# Nanobody design against an archaeal DUF167 protein

The target was a DUF167 domain-containing protein from Archaea, and the sequence used may represent a single domain of it.

Target sequence: MIYELQVEFHKDFVEINENKIIIGIKSKPIKGEANKEIIKKLAKHFGVSTSLVRIRTGQKSREKIVEIQD

Starting binder: EVQLVESGGGQVETGGSLRLSCQASGSTSSITTVAWFRQRPGKEREFVATINARSGRTTYGSSVKGRFTISRDNAKSTVYLQMNSLKPEDTAVYYCYAALGNGESWGQGTQVTVSS

Backbone model:
Amino acid sequence: MIYELQVEFHKDFVEINENKIIIGIKSKPIKGEANKEIIKKLAKHFGVSTSLVRIRTGQKSREKIVEIQD
Amino acid sequence: EVQLVESGGGQVETGGSLRLSCQASGSTSSITTVAWFRQRPGKEREFVATINARSGRTTYGSSVKGRFTISRDNAKSTVYLQMNSLKPEDTAVYYCYAALGNGESWGQGTQVTVSS
């Protein structure tokens, strides 16, 4: 399914409402670090492999489109 | 490579209906999910509706749920957005989006204008 993701830095949480996810991450906004943490947290929250969580757009943005299969 | 072409946009009065089409061409078997997004004047692009290519399962944004319906015709490689009970707030450029196995594709957009 497709979700709209909003990233908040220096936090640690996941909030989901319908198609919208607000995620708090502790990583610095450095290339790939934030996205790796996002993928890990979402995979854990949804109970799926990290390979089933894909950041489709907004790789360098706080607002992203994420696909989660399952 | 997948190309997406939207059509069906136009001008309609409040309370009216339009049906948007998104026709896909190219390696369409690689599509995992199709979605509609829109960009209202002065606003960021927002999610409207999505359909899973395999299961056919759909999800809608809260502002359109109950008024819009996403559907597909696999024989025509086309996804539709039926928009009913249109409001001036639905005025936007509507974009078709396809998620692929290893990538994504966007259409060029179609303008929808709802007059009061």

The starting design was a 116-residue nanobody (VHH) that could not be placed on the target with confidence. All structures and binding effects described here come from computation, and none is an experimental observation. Each design was made from the best one so far, called the current lead, and compared with it. Residues are numbered sequentially along each chain, without an antibody numbering scheme.

## Positions across the three CDRs

The edit T32Y, in CDR1, gave a predicted loss of affinity. It replaced a small polar side chain with a large aromatic one. Neither version had a reliable placement on the target, so no particular contact could be blamed, and the starting design remained the current lead.

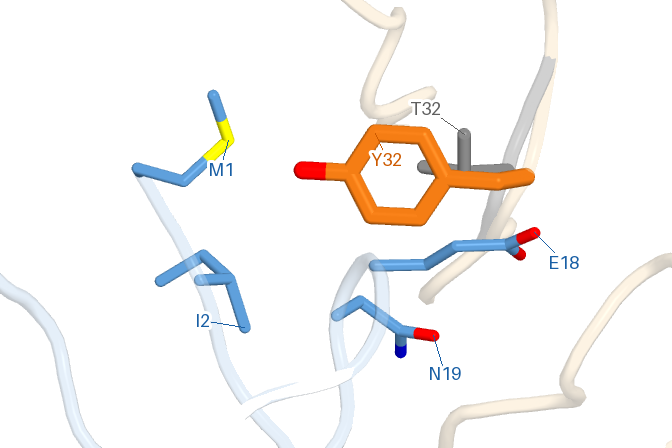
T32Y near target Met1, Ile2, Glu18 and Asn19, with the old binder overlaid on the new pose and the old side chain gray, the new one orange and target residues blue. Only one of the repeated predictions is pictured each time, with dashes for its possible hydrogen bonds; the text goes by what most predictions agree on, which may be fewer bonds.

With L100V in CDR3, predicted binding was essentially unchanged. Valine kept the position hydrophobic while shortening the side chain, and the nanobody's placement stayed uncertain.

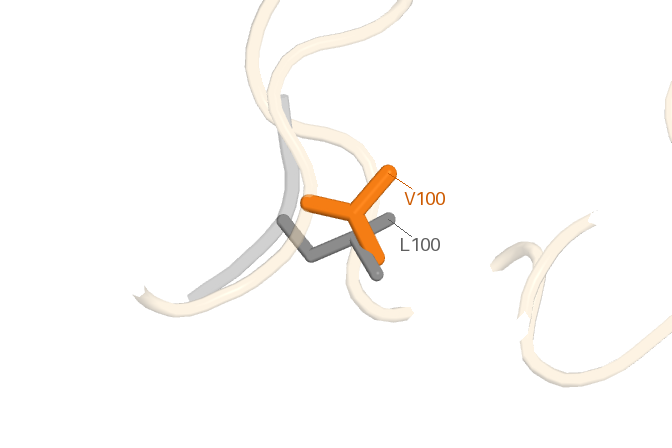
L100V, with no target residue near enough to be shown.

T32H was predicted to bind about as well as the current lead. Histidine offered a smaller ring than tyrosine and avoided its penalty, but without a dependable pose the difference could not be traced to contacts.

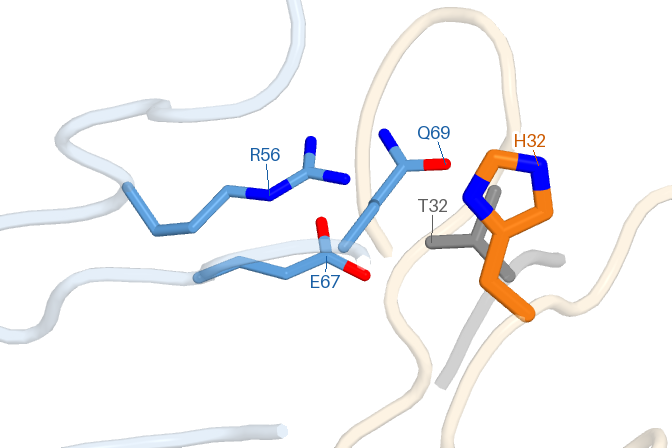
T32H with target Arg56, Glu67 and Gln69.

The pair T59Y/G101D left predicted affinity about where it was. It added an aromatic ring to CDR2 and a negative charge to CDR3, yet the binder still did not settle on a site.

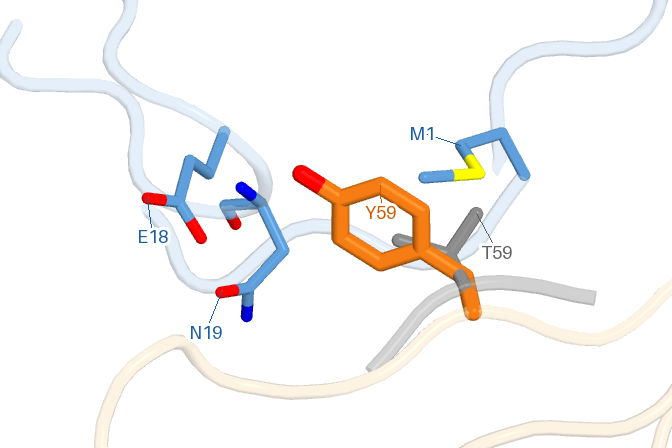
The T59Y edit with target Met1, Glu18 and Asn19.

T59E made no appreciable difference to predicted binding. An acidic side chain at this CDR2 position left the orientation as unresolved as threonine had.

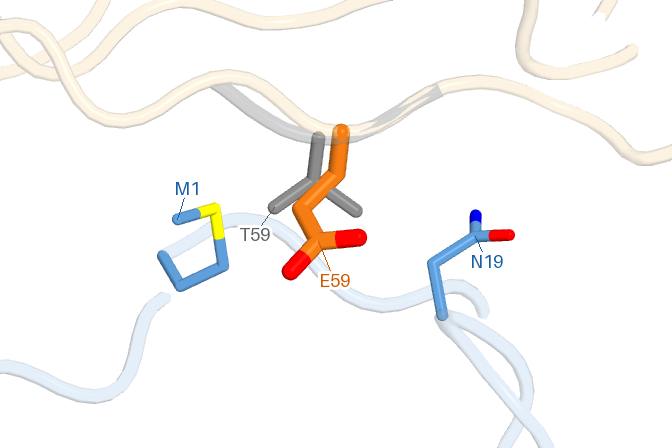
T59E with target Met1 and Asn19.

Back in CDR3, E104N was expected to have little effect on affinity. It exchanged a negative charge for a shorter, neutral amide, and no trustworthy binding mode emerged.

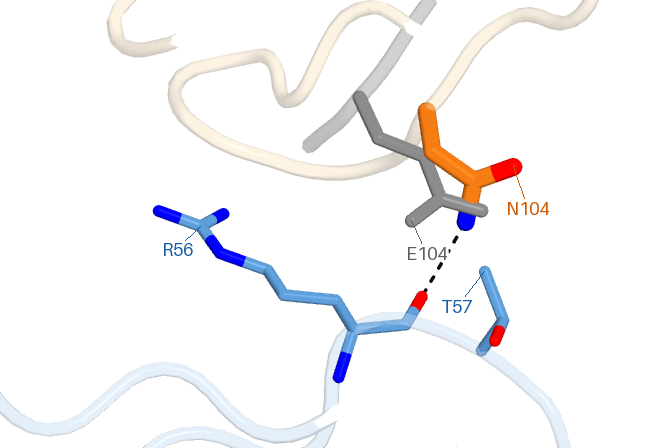
E104N with target Arg56 and Thr57.

For E104D, the prediction was again no real change in binding. Aspartate kept the charge on a shorter side chain. With the pose still undefined, neither charge nor length at position 104 appeared decisive, and the starting design stayed in place.

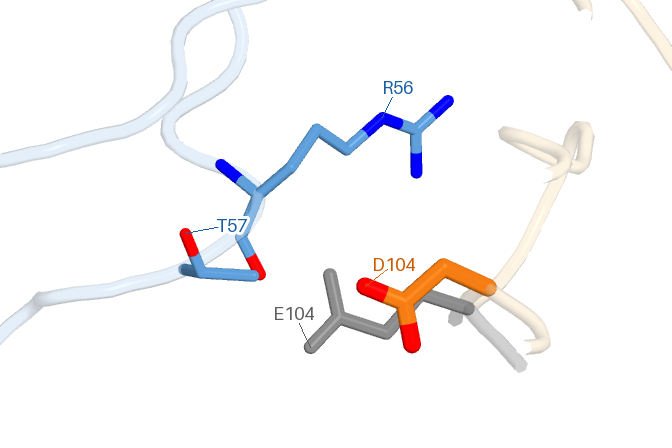
E104D with target Arg56 and Thr57.

## The CDR3 loop

L100Y produced a predicted gain and became the current lead. The nanobody now had a defined pose, with CDR3 along the target strand carrying Arg56 and Thr57. Tyr100 itself only grazed target Arg56, too little to explain the gain. The ring may instead have favored a loop shape that leucine and valine did not, allowing neighboring residues to engage the strand.

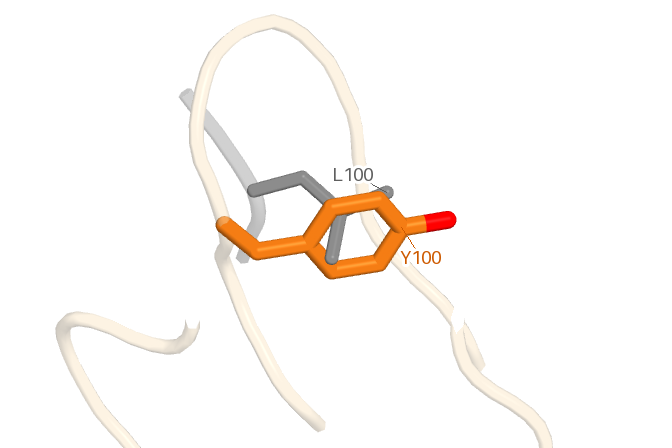
L100Y, with no target residue within drawing range.

A99S was expected to reduce affinity. In the current lead, the binder's Ala99 lay in light contact with target Arg56 and Glu67, and with serine the pose became uncertain again. Although a hydroxyl might seem suited to these charged neighbors, it may have paid a cost for leaving water without finding a well-aligned partner.

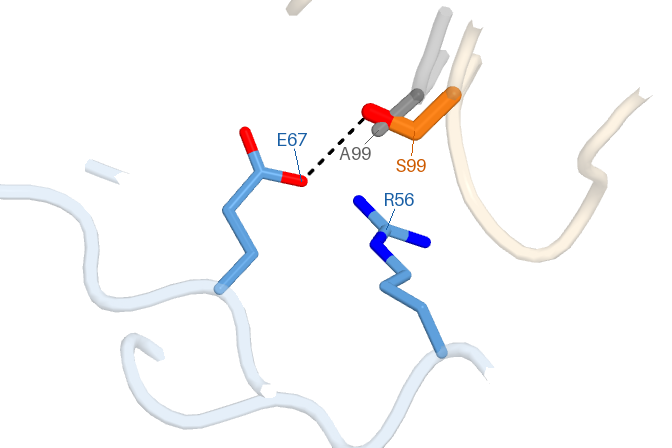
A99S with target Arg56 and Glu67.

The design carrying Y100I/G103A was predicted to bind worse. Before the edits, Tyr100 brushed target Arg56 and the backbone of Gly103 hydrogen-bonded to it. Afterward, the binder had no reliable placement. Removing the ring or restricting the glycine's backbone freedom could each have disturbed the loop, and the effects could not be separated.

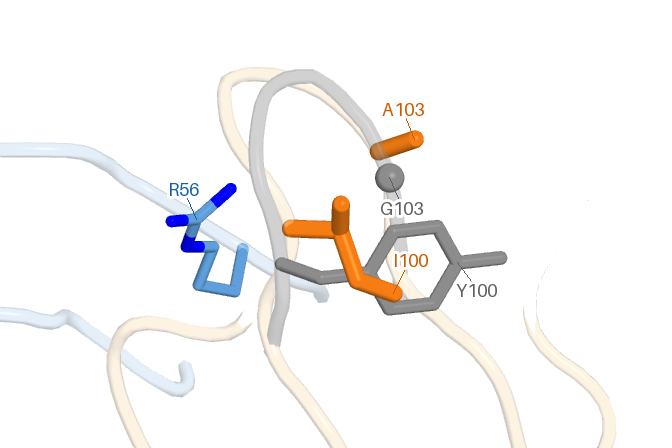
Y100I/G103A with target Arg56.

G103V/E104Q brought a large predicted loss. The current lead held the strand through hydrogen bonds from the Gly103 backbone to target Arg56 and from Glu104 to target Thr57, whereas the edited binder lost its defined pose. Branched valine may have been a poor fit for a backbone shape accessible to glycine, though the removal of the charge at 104 could also have contributed. The L100Y design remained the current lead.

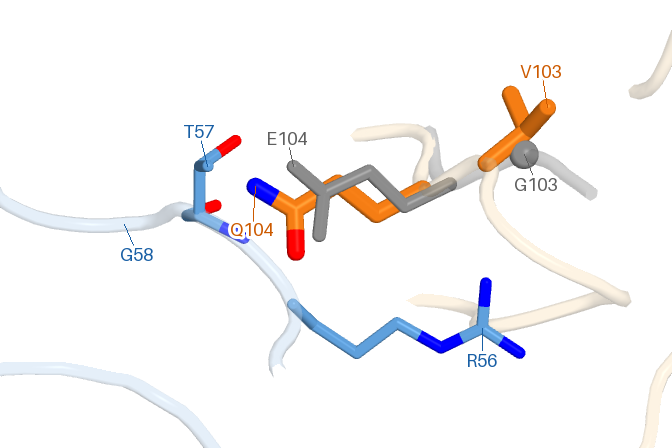
G103V/E104Q overlaid on the earlier design's pose, with target Arg56, Thr57 and Gly58.

## Around the target's chain ends and Glu67

N52S, in CDR2, was expected to enhance affinity greatly, and it joined L100Y in the current lead. The binder's Asn52 had made only marginal contact with target Met1, while Ser52 hydrogen-bonded to Asp70 at the target's C-terminus. A short hydroxyl side chain is a good donor for a carboxylate, and its size may have let the binder sit closer. Consistent with that, binder Thr33 gained packing against target Met1 and Glu67, and binder Ala35 against target Ile2.

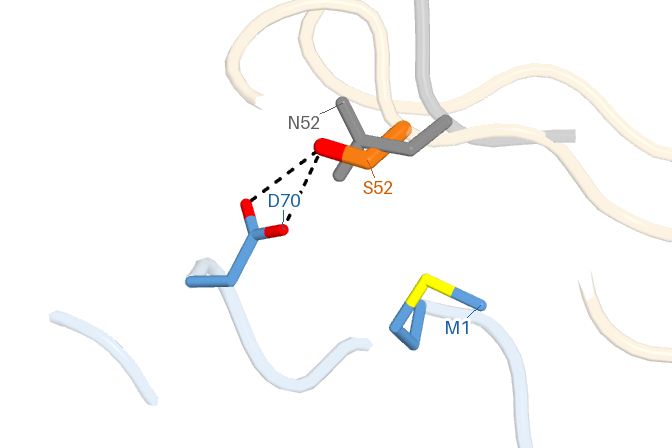
N52S with target Met1 and Asp70.

For T33P, in CDR1, a large loss was predicted. Thr33 had packed against target Met1, Ile2 and Glu67 and hydrogen-bonded to Glu67 and the Met1 backbone. Proline kept no persistent contact with the target. Binder Thr32 also lost its hold on target Glu67 and Gln69, and binder Phe47 left Ile2. New contacts from binder Val34 and Thr50 to Ile2, and from Ser52 to Met1, did not compensate. Proline's constrained backbone and missing amide hydrogen probably changed how CDR1 met the target.

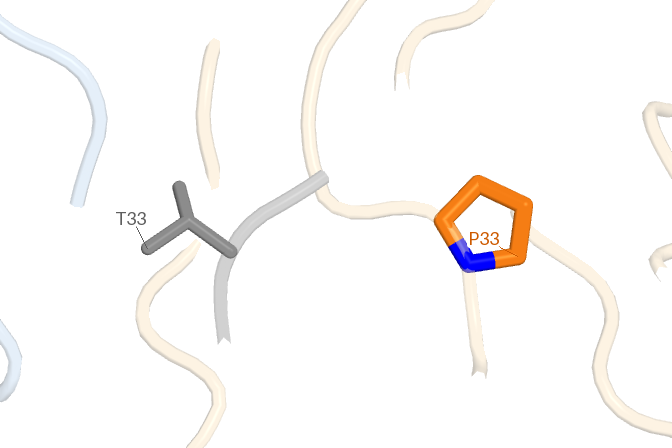
T33P with the old binder overlaid on the new pose and no target residue close enough to show.

The CDR2 edit T50S was about neutral for predicted affinity and was not kept. Thr50 had packed against target Ile2, while serine, lacking the methyl group, only skimmed Met1 and Ile2. Binder Thr33 also stopped packing against Met1, and Ala35 against Ile2. These contacts appeared dispensable, which suggests they were not the main source of the earlier N52S gain.

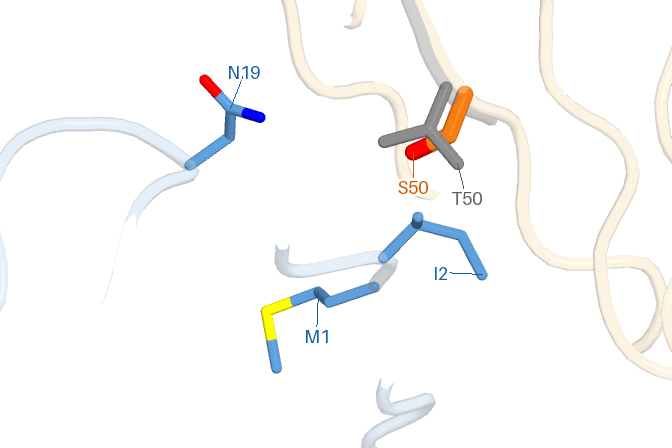
T50S with target Met1, Ile2 and Asn19.

A99L, in CDR3, was predicted to bind much worse. Leucine packed against target Arg56 and Glu67, which alanine had only touched lightly, but the surrounding interface shifted. Binder Thr33 lost its packing against Glu67, and binder Thr59 moved from target Met1 to Glu18 and Asn19. A new backbone hydrogen bond from binder Asn102 to Arg56 did not offset the loss, nor did separating the like charges of binder Glu44 and target Glu63. Taken with A99S, this suggested that position 99 suited a side chain that was both small and nonpolar.

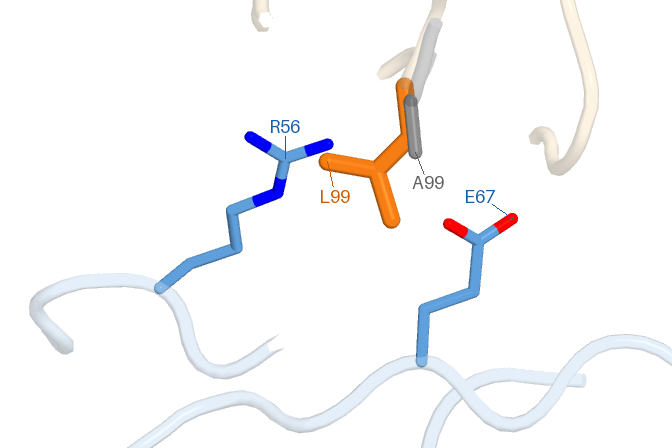
A99L with target Arg56 and Glu67.

With T33Y, affinity was expected to drop sharply. Threonine had fitted among target Met1, Ile2 and Glu67, whereas the tyrosine design could not be placed reliably. The ring was probably too large for that space. The L100Y/N52S design was still the current lead.

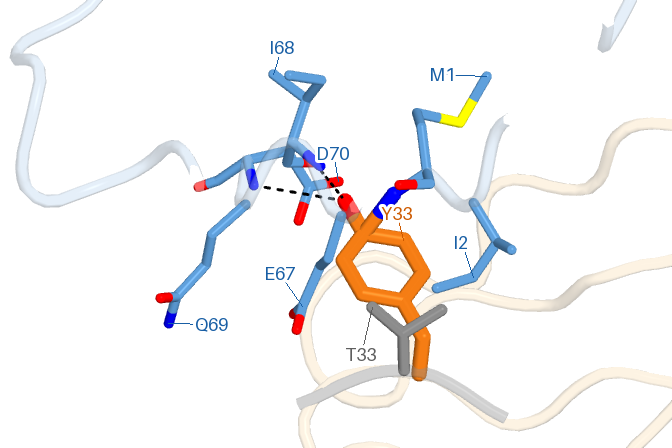
T33Y with target Met1, Ile2 and the stretch from Glu67 to Asp70.

## The Arg54–Thr57 strand, Asp70 and Ile2

S55A/G101Y gave a predicted loss. In CDR2, Ser55 had hydrogen-bonded to target Asp70, and alanine, with no hydroxyl, kept only a faint contact. In CDR3, Tyr101 retained the backbone hydrogen bond that glycine had made to target Arg54, but its ring added no contact. The missing bond to Asp70 was the more visible explanation, although neither edit was tested alone.

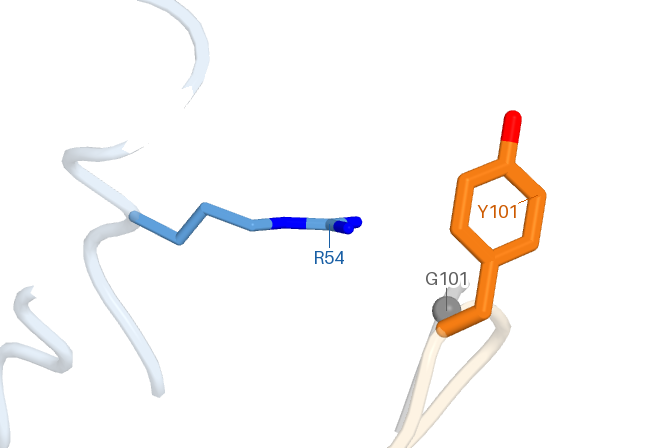
The G101Y edit with target Arg54.

The combination S52N/G101E was predicted to reduce affinity. Restoring asparagine traded the Ser52 hydrogen bond to target Asp70 for a glancing contact with Met1. Binder Ser55 lost its bond to Asp70 as well, and Ala35 no longer packed against target Ile2. Glu101 preserved the backbone bond to target Arg54 but formed no salt bridge, despite the opposite charges. The result fitted the earlier benefit of Ser52, while leaving the glutamate's own effect unresolved.

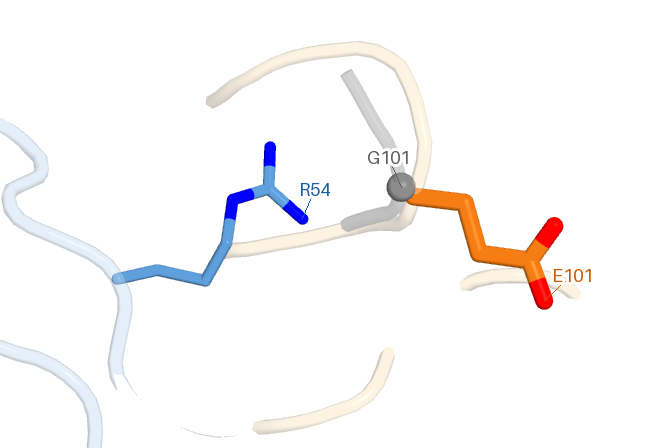
The G101E edit with target Arg54.

T33A/Y97F gave a large predicted gain and became the current lead. In CDR1, Ala33 gave up threonine's hydrogen bonds and its contact with target Met1, but still packed against Ile2 and Glu67. At the base of CDR3, Tyr97 had packed only against Ile2, whereas Phe97 also reached target Arg56, Thr57 and Ile65. Binder Thr32 gained a hydrogen bond to Arg56 and Glu104 gained packing against Thr57, while Phe47 lost contact with Ile2. Removing a hydroxyl at each position may have allowed a closer fit against this partly nonpolar surface, but the gain could not be assigned to either edit alone.

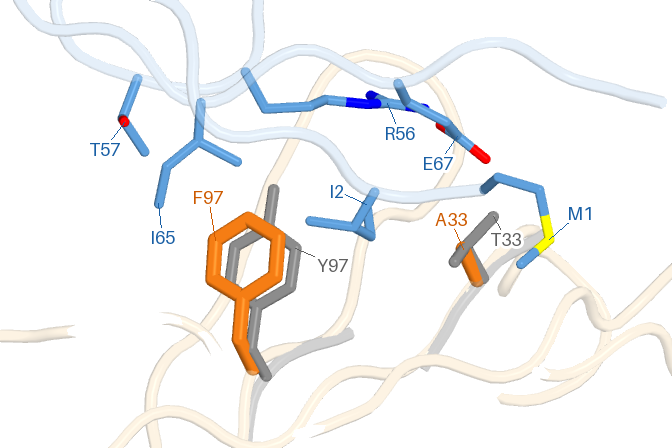
T33A/Y97F with target Met1, Ile2, Arg56, Thr57, Ile65 and Glu67.

## The assembled interface

The best design overall carried T33A/N52S/Y97F/L100Y. It was predicted to bind far better than the starting nanobody, and its modelled interface was confident.

Final binder: EVQLVESGGGQVETGGSLRLSCQASGSTSSITAVAWFRQRPGKEREFVATISARSGRTTYGSSVKGRFTISRDNAKSTVYLQMNSLKPEDTAVYYCFAAYGNGESWGQGTQVTVSS

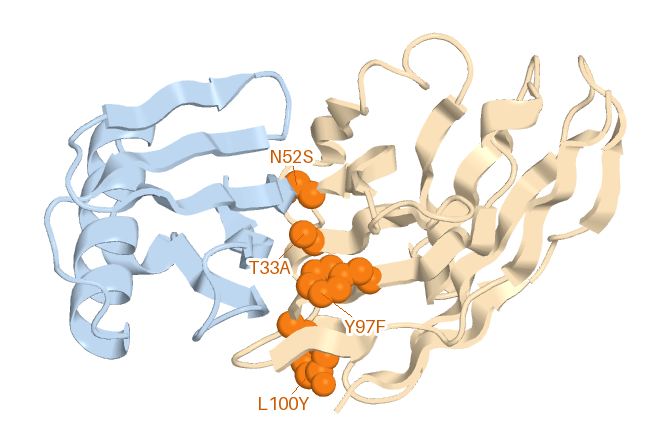
The complete final complex, with the target in pale blue, the binder in pale orange and side chains that differ from the start as orange spheres.

## What the target wants from a binder

The predictions favored close, largely nonpolar packing over the strands bearing target Ile2 and Ile65. Binder Ala33, Ala35, Phe37, Thr50 and Phe97 surrounded Ile2, while Phe37, Phe97 and Trp106 covered Ile65. Small residues at 33 and 99, together with phenylalanine at 97, made up the preferred arrangement. Position 50 accepted either threonine or serine.

Polar contacts bordered this patch. Target Asp70 was best served by short hydrogen-bond donors, with serines at binder positions 52 and 55 accompanied by a salt bridge from binder Arg57. Binder Thr32 hydrogen-bonded to target Arg56 and Glu67, and binder Phe47, Thr59 and Ser62 met the region of target Glu4, Glu18 and Asn19.

Along target Arg54 and Arg56, the models favored backbone hydrogen bonds from Gly101 and Gly103, supported by a bond from Asn102 to Arg54. Keeping both glycines was the safer choice, although each was only ever replaced alongside another edit. Tyrosine was preferred at 100 despite making no notable target contact in the final model, possibly because it shaped the loop.

The predictions argued against proline or a large ring at 33, leucine or serine at 99, and the loss of the hydroxyls facing Asp70. Extra contacts from a larger side chain were no guarantee of better predicted binding when neighboring residues shifted in response. Binder Glu44 remained close to the like charge of target Glu63, a possible liability that no edit tested directly.